User: Which surface of PasT (RatA), the ribosome association toxin from Pseudomonadota, does this antibody Fv cover?

Target: MSSISRQAVVPYTPQEMFDLVNDVESYPRFLPGCRSAAVLERGDDEVKASVELAKGAVRKSFTTRNRLQRHKMIEMRLVEGPFRQLEGFWRFDALEDGRTRVALDLDFEFSSRLVRAVVGPVFHQVANSLVEAFVRRAREVYGVR

Starting heavy and light variable domains: VH: QVQLTESGPGLVAPSQSLSITCTVSGFSLTDYGVHWVRQPPGKGLEWLVVIYVPGNTDYNSALKSRLSISKDNSKSQVFLKMNSLQTDDTAMYYCARGTDMAYWGQGTTLTVSS VL: DIELTQSPATLSVTPGDSVSLSCRASQSVSKELHWYQQKSHESPRLLIKYANELASGIPSRFSGSGSGTDFTLSINSVETEDFGMYFCQQGHSAPLTFGGGTKLEIK

The two are predicted to dock like this:
């Protein structure tokens, strides 16, 4: 069982940051190691999404079911992929000074030692850089603040 | 293939207005902001203005009273206007994509002369 | 406005030499510092983004370092195509600003 926990305080609103993270189809444009991404099903408060990670010859996809509390949080649970388990949690907390705390918590376990050896490096690289990648994306989309 | 192309009048008289257009391809103005930067002959680069994805803007503080920027997402065009031109506004004018300005147009020359 | 001061103004070298170019910010820009090359009659070309990340398509002889106020662009074994102007740019605070440039010329 592995865990990743990252956060940043940003000068964007919870809505702005939530909207970036929830726009899964945009991920290949700016996330290193993300080759493709698709929304498979979309409901009012739920999104089923697939993400393909690639580095060199390694290409692996996984699918999550994301439950939404709009502008506050996104809960991600594994549907299919090279994991025994994967769950994640985005939070978007408004601060009193008008900034937002963006936090990501991931808990995961790969399906085997072989899968961990092959997929682990690219997954760890992408996962550890996610919050920073979205902060840079926010600056690109919404501007320097 | 990302491309930006500037087009403008080339020669304009003092006190008149500049209007130049940046036409983009290979990306959407709904995904990236576009900046304007100028370079007087033989001199350095001066950042002018940006329009971001939702349409909000930041301006060079010294030039803010004379500049405006707008865009048409469906035409893939960004429009720069500068009023009250003087001879020291003579420069190459570039548009560039993104805050890290990874992609630049070839530039269009503006000469302000009587 | 954040002022960027580049030094030296001109650097004369022989191909094969290794060089370092300096950019100093008047206040912290964190890692929001980018480096560009501009050759005569050409548009600027991004070399380094976020202080130390090599831009797509740029040779590995280019590297960047620094954070806060002091930044360095390094060229290991200068090649003839490397001669030209080099600018730093901060993306930390509006208005965005460029340094005055360093000219890299053949000795």
């Amino acid at each position: 069982m592995s865990s990743i926990s990252r956060q940043a305080v940003v000068p964007y609103t919870p809505q702005e940051m939530f909207d970036l993270v929830n726009d899964v189809e945009s991920y290949p444009r700016f996330l290193p190691g993300c080759r493709s991404a698709a929304v498979l099903e979309r409901g009012d408060d739920e999104v089923k999404a697939s993400v393909e990670l690639a580095k060199g010859a390694v290409r692996k996809s996984f699918t999550t079911r994301n439950r939404l509390q709009r502008h506050k949080m996104i809960e991600m649970r594994l549907v299919e992929g090279p994991f025994r388990q994967l769950e994640g949690f985005w939070r978007f907390d408004a601060l009193e000074d008008g900034r937002t705390r963006v936090a990501l918590d991931l808990d995961f376990e790969f399906s085997s030692r072989l899968v961990r050896a092959v997929v682990g490096p690219v997954f760890h690289q992408v996962a550890n850089s996610l919050v920073e990648a979205f902060v840079r994306r926010a600056r690109e989309v919404y501007g320097v603040r | 293939q990302v491309q930006l192309t500037e087009s403008g009048p080339g020669l304009v008289a003092p006190s008149q207005s500049l209007s130049i257009t940046c036409t983009v391809s290979g990306f959407s103005l709904t995904d990236y902001g576009v900046h304007w930067v100028r370079q007087p002959p033989g001199k350095g680069l001066e950042w002018l203005v940006v329009i971001y994805v939702p349409g909000n803007t930041d301006y060079n503080s010294a030039l803010k009273s004379r500049l405006s920027i707008s865009k048409d997402n469906s035409k893939s065009q960004v429009f720069l206007k500068m009023n009250s031109l003087q001879t020291d506004d003579t420069a190459m004018y570039y548009c560039a994509r993104g805050t890290d300005m990874a992609y630049w147009g070839q530039g269009t020359t503006l000469t302000v002369s009587s | 406005d954040i002022e960027l001061t580049q030094s030296p103004a001109t650097l004369s070298v022989t191909p094969g030499d290794s060089v370092s170019l300096s950019c100093r910010a008047s206040q912290s820009v964190s890692k929001e510092l980018h480096w560009y090359q501009q050759k005569s009659h050409e548009s600027p070309r991004l070399l380094i983004k976020y202080a130390n990340e090599l831009a797509s398509g740029i040779p590995s002889r280019f590297s960047g370092s620094g954070s806060g106020t002091d930044f360095t662009l390094s060229i290991n074994s200068v090649e003839t195509e490397d001669f030209g102007m080099y600018f730093c740019q901060q993306g930390h605070s509006a208005p965005l600003t460029f340094g005055g440039g360093t000219k890299l010329e053949i000795k």

Expert: It covers the target's C-terminal helix, which presents R136, R137, R139, E140, V141 and Y142, along with the loop beginning at G143 and, from another helix, R29. Numbering runs sequentially along each chain, so antibody positions are marked heavy or light, and all others belong to the target. Every structure and binding effect here comes from computation rather than measurement. Each step is compared with the parent sequence, the best design up to that point.

User: What happens with heavy D31Y + V53A + G98S and light Y50T?

Expert: Predicted affinity is far lower, and the parent sequence stays. In the parent, heavy D31 forms salt bridges with R29 and R137, heavy V53 rests against V141, heavy G98 grazes E140, and light Y50 lies against R136. The variant has no reliable modelled pose. Removing a charge and shrinking contact side chains could both matter, but this step cannot separate the mutations.

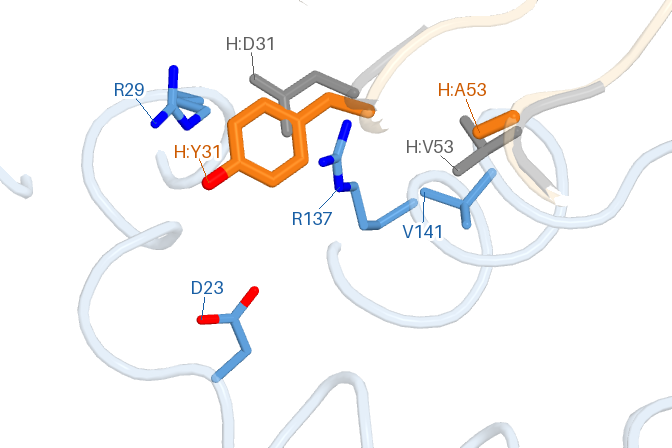
Heavy D31Y + V53A laid onto the parent's pose near D23, R29, R137 and V141, with old side chains gray, new ones orange and target residues blue. The close-ups each come from a single predicted structure, whose polar contacts are dashed; only those that persist from model to model count as bonds in the text.

User: And light Y50H by itself?

Expert: It is computed to be strongly unfavorable, so it is dropped. The tyrosine in CDR-L2 offers a broad aromatic face to R136, a common way to accommodate arginine. With histidine, the antibody cannot be placed with confidence. The smaller, more polar ring may be a poor partner for that arginine.

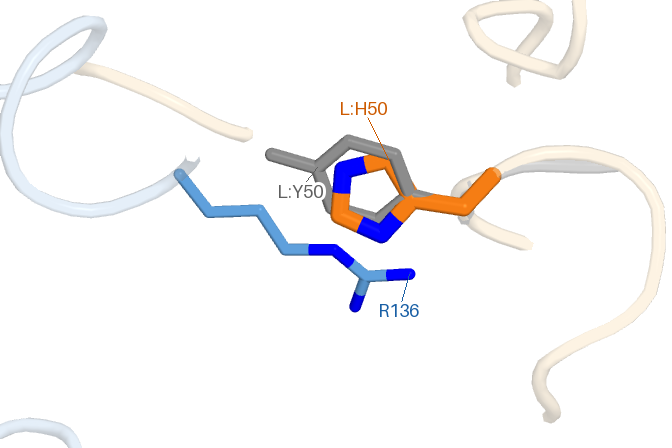
Light Y50H laid onto the parent's pose beside R136.

User: How does heavy D31Q fare?

Expert: This mutation is expected to hurt badly and is not kept. The CDR-H1 aspartate pairs with R29 and R137 and also has a backbone hydrogen bond to R137. Glutamine can form hydrogen bonds but has no charge, and no dependable pose emerges. The likely lesson is that these arginines need an acidic partner, which also fits the step containing heavy D31Y.

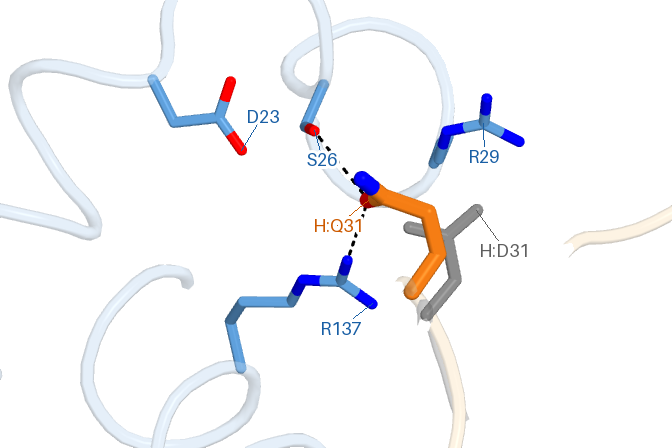
Heavy D31Q with target D23, S26, R29 and R137.

User: What about heavy Y52M?

Expert: Predicted affinity is about the same, and the parent sequence keeps its tyrosine. This CDR-H2 residue sits against Y142 and G143, where the helix ends, and methionine touches the same residues. A flexible nonpolar chain apparently covers that surface about as well as a ring does in this design.

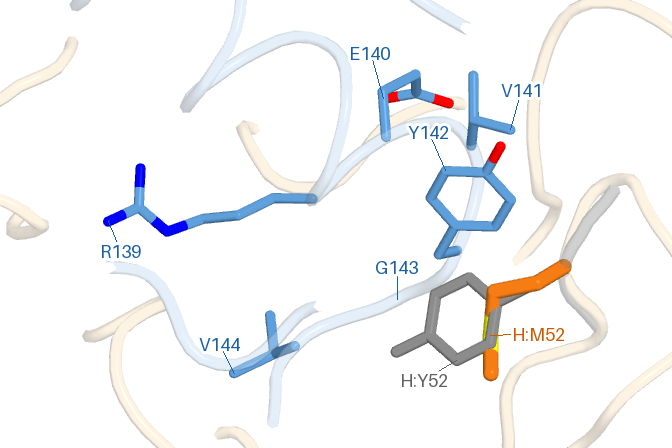
Heavy Y52M beside the target stretch from R139 to V144.

User: Suppose the step is heavy Y52D + P54V + N56P with light Y50S.

Expert: The combination is computed to be unfavorable and is set aside. The antibody adopts a different pose. Heavy position 52 leaves Y142 and G143 for a salt bridge with R139, while heavy 54 moves from Y142 to A8 and V135. Heavy 56 gives up its hydrogen bond to the Y142 backbone, instead touching R136 and making a backbone hydrogen bond to R139. Light 50 loses R136 and finds no lasting partner. The new contacts seem not to repay the lost ones, though no single mutation can be blamed.

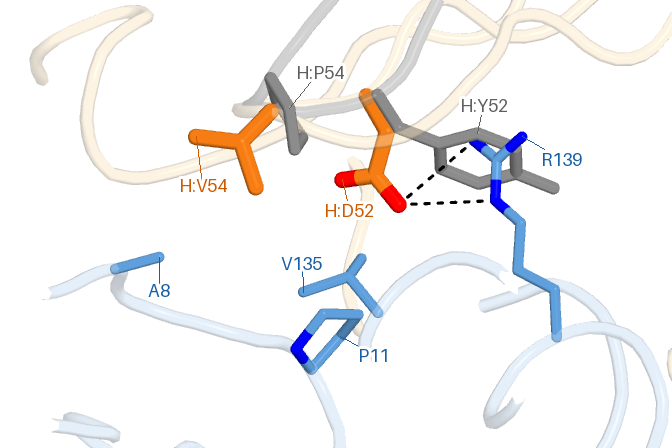
Heavy Y52D + P54V, with the old binder laid onto the new pose, near A8, P11, V135 and R139.

User: What does heavy P54K do?

Expert: Predicted affinity is higher, and the mutation enters the parent sequence. Proline touches Y142, whereas lysine lies along both V141 and Y142 and takes over the main-chain hydrogen bond to V141 from heavy V53. Proline has no backbone NH to donate, so the benefit may come from the backbone more than from the charge, as no salt bridge appears. Nearby, heavy V53 now touches E140, heavy T99 gains a hydrogen bond to it, and heavy D100 no longer sits close to its like charge. Heavy Y52 loses contact with Y142.

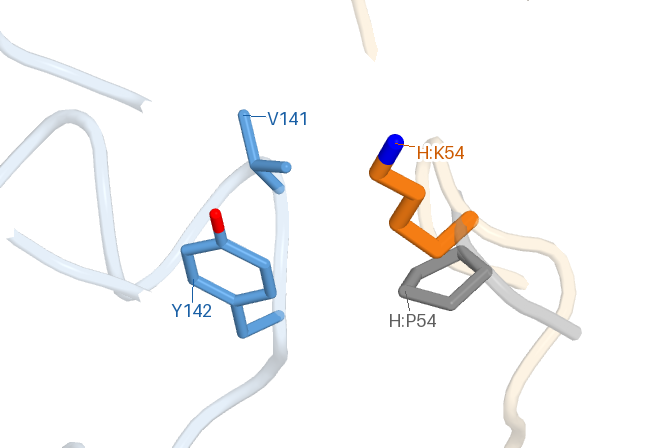
Heavy P54K with target V141 and Y142.

User: How about light E32Y?

Expert: It is expected to help and is carried forward. The CDR-L1 glutamate has a salt bridge with R139. Tyrosine gives that up but stays against the arginine, and light H92 gains a backbone hydrogen bond to R139. An exposed salt bridge competes with water, so an aromatic face plus a new hydrogen bond may be worth more here.

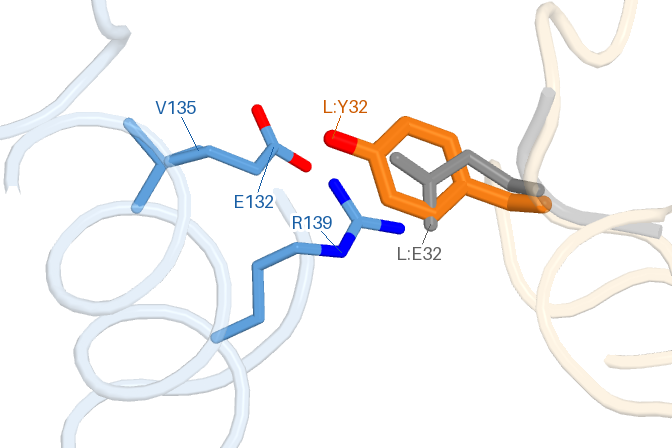
Light E32Y with target E132, V135 and R139.

User: What is the effect of heavy D58N?

Expert: The change is computed to be favorable and joins the parent sequence. Both aspartate and asparagine only brush V144, so the direct contact does not explain it. The differences lie elsewhere in CDR-H2: heavy Y52 gains contact with E140 and V144, and heavy V53 forms a main-chain hydrogen bond with E140, while heavy N56 loses its bond to the Y142 backbone. Removing the charge may let the loop settle more closely.

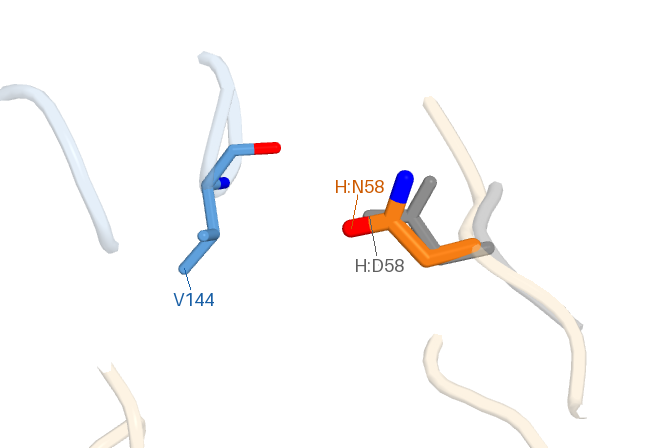
Heavy D58N beside target V144.

User: And heavy Y52E on this parent?

Expert: Predicted affinity is much lower, so the tyrosine stays. By now it touches E140, G143 and V144 and hydrogen bonds to the V144 backbone. Glutamate retains the G143 contact but puts a negative charge near E140. Heavy V53 loses its hold on E140, and heavy K54 its main-chain bond to V141. Since uncharged methionine is tolerated in the starting design, repulsion and lost nonpolar surface are plausible causes.

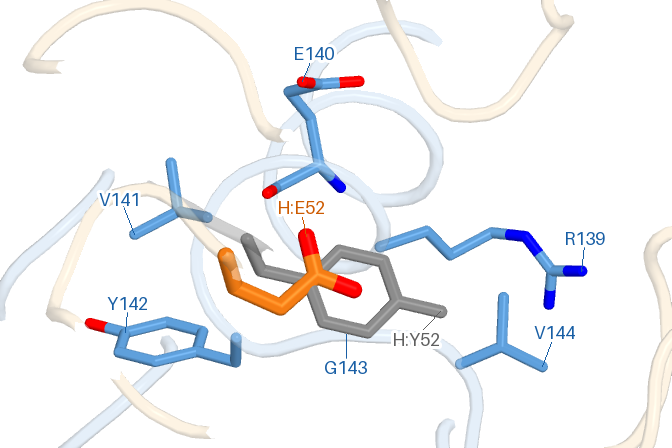
Heavy Y52E alongside target residues R139 through V144.

User: Does heavy G33A change anything?

Expert: It is computed to be roughly neutral and is not adopted at this step. Glycine and alanine make the same backbone hydrogen bond to E140, while neighboring heavy Y32 loses its contact with that residue. There seems to be room for a methyl group, with no net reward.

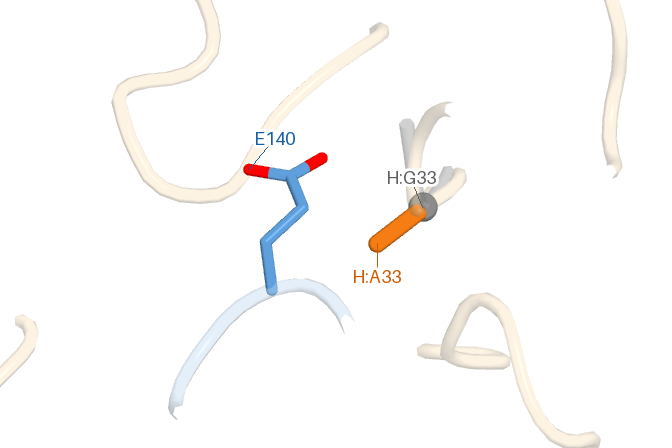
Heavy G33A next to target E140.

User: What comes of heavy V53F + T99Y with light E53W + H92W?

Expert: Together they are expected to hurt severely, and the parent sequence stands. In the parent, heavy V53 and T99 both touch and hydrogen bond to E140, light E53 pairs with R136, and light H92 has its backbone bond to R139. The variant yields no trustworthy pose. Larger rings may crowd the helix, and an acidic partner for R136 is gone, but the individual effects are unknown.

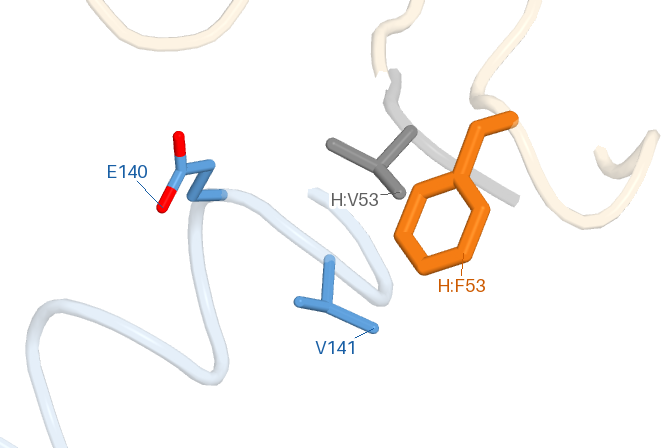
Heavy V53F with target E140 and V141.

User: What if the only mutation is heavy T99L?

Expert: Predicted affinity is essentially unchanged, so the parent remains as it is. The CDR-H3 threonine hydrogen bonds to E140 through both side chain and backbone. Leucine keeps the backbone bond and spreads across R139, E140 and V144. The wider contact appears to offset the lost hydroxyl.

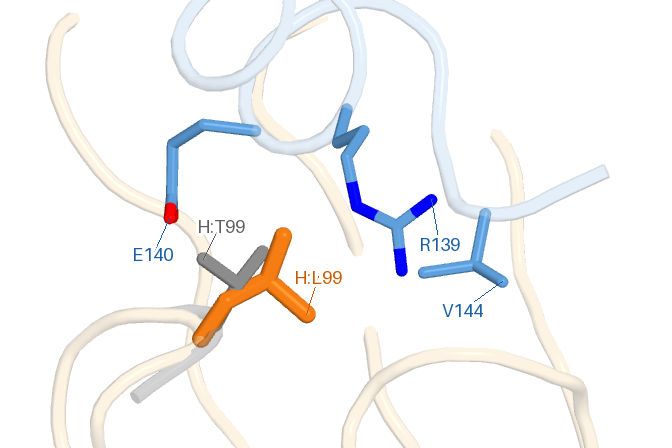
Heavy T99L among target R139, E140 and V144.

User: And light N52S?

Expert: It is expected neither to help nor to hurt, and is left out. Neither asparagine nor serine at this CDR-L2 position makes a persistent contact with the target, so exchanging these small polar residues probably leaves the interface alone.

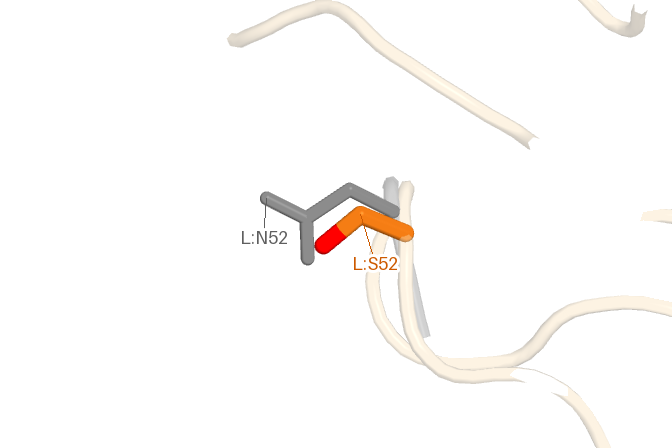
Light N52S, with no target residue close enough to be drawn.

User: How does heavy N58Y turn out?

Expert: It is computed to be highly unfavorable, and asparagine is retained. Where asparagine skims V144, tyrosine reaches Y142, G143, V144 and R145, but only glancingly. Heavy Y52 also loses its hydrogen bond to the V144 backbone. The ring may disturb its neighbor without making a firm contact of its own.

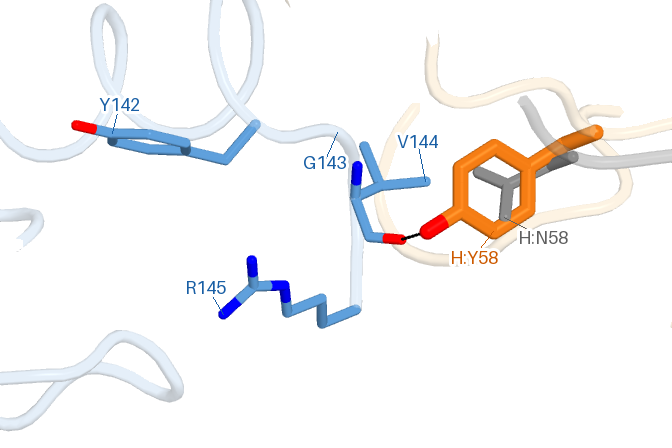
Heavy N58Y near target Y142, G143, V144 and R145.

User: What about heavy G33A + N56S + T99L with light G91D?

Expert: Predicted affinity is higher, and this becomes the parent sequence. Heavy A33 keeps the backbone bond to E140 and now also presses against it. Heavy S56 hydrogen bonds to the Y142 backbone, where asparagine only touches that residue. Heavy L99 again trades a side-chain hydrogen bond for contact across R139, E140 and V144. In CDR-L3, light D91 keeps glycine's backbone bond to R139 and adds a salt bridge. The contact of heavy Y32 with E140 and the bond from light H92 to R139 are lost.

Heavy G33A and T99L are each neutral alone, which points toward heavy N56S, light G91D or cooperation within the set. No variant isolates the cause.

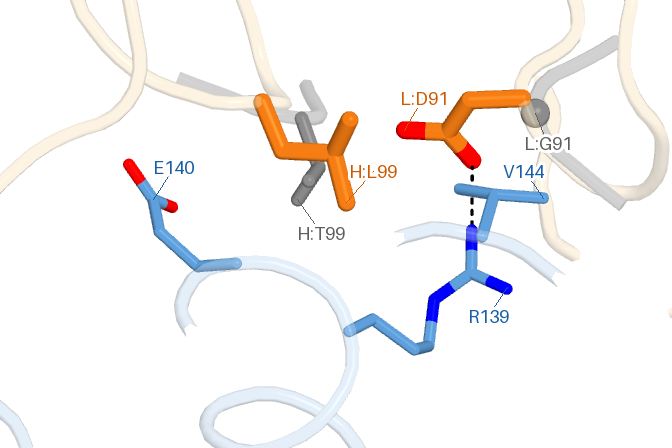
Heavy T99L and light G91D with target R139, E140 and V144.

User: Which design comes out best overall?

Expert: The one from that last step, carrying heavy G33A + P54K + N56S + D58N + T99L and light E32Y + G91D. Its predicted affinity is far higher than that of the starting design, and its interface is modelled with confidence.

Final sequence: VH: QVQLTESGPGLVAPSQSLSITCTVSGFSLTDYAVHWVRQPPGKGLEWLVVIYVKGSTNYNSALKSRLSISKDNSKSQVFLKMNSLQTDDTAMYYCARGLDMAYWGQGTTLTVSS VL: DIELTQSPATLSVTPGDSVSLSCRASQSVSKYLHWYQQKSHESPRLLIKYANELASGIPSRFSGSGSGTDFTLSINSVETEDFGMYFCQQDHSAPLTFGGGTKLEIK

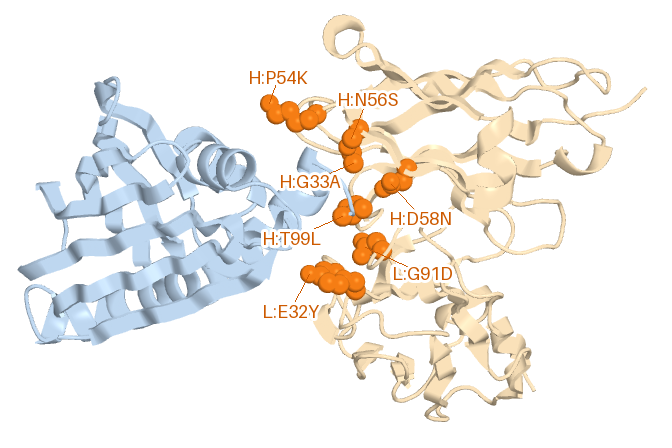
The whole final complex, with the target pale blue, the binder pale orange and side chains that differ from the start as orange spheres.

User: So what does this target want from a binder?

Expert: The predictions favor acidic and aromatic partners for its arginines: heavy D31 for R29, light Y50 and E53 for R136, and light Y32 and D91 for R139. Around E140, V141 and Y142, they favor backbone hydrogen bonds from heavy 33, 53, 54 and 99, with lysine preferred to proline at heavy 54. Glycine or alanine suits heavy 33, and threonine or leucine suits heavy 99. The end of the helix and the loop through V144 call for a large uncharged residue at heavy 52, with small polar neighbors at heavy 56 and 58.

The predictions argue against removing the charge at heavy 31, replacing light Y50 with a smaller residue, placing an acid at heavy 52 beside E140, putting a bulky ring at heavy 58, or adding several large aromatics around the helix at once.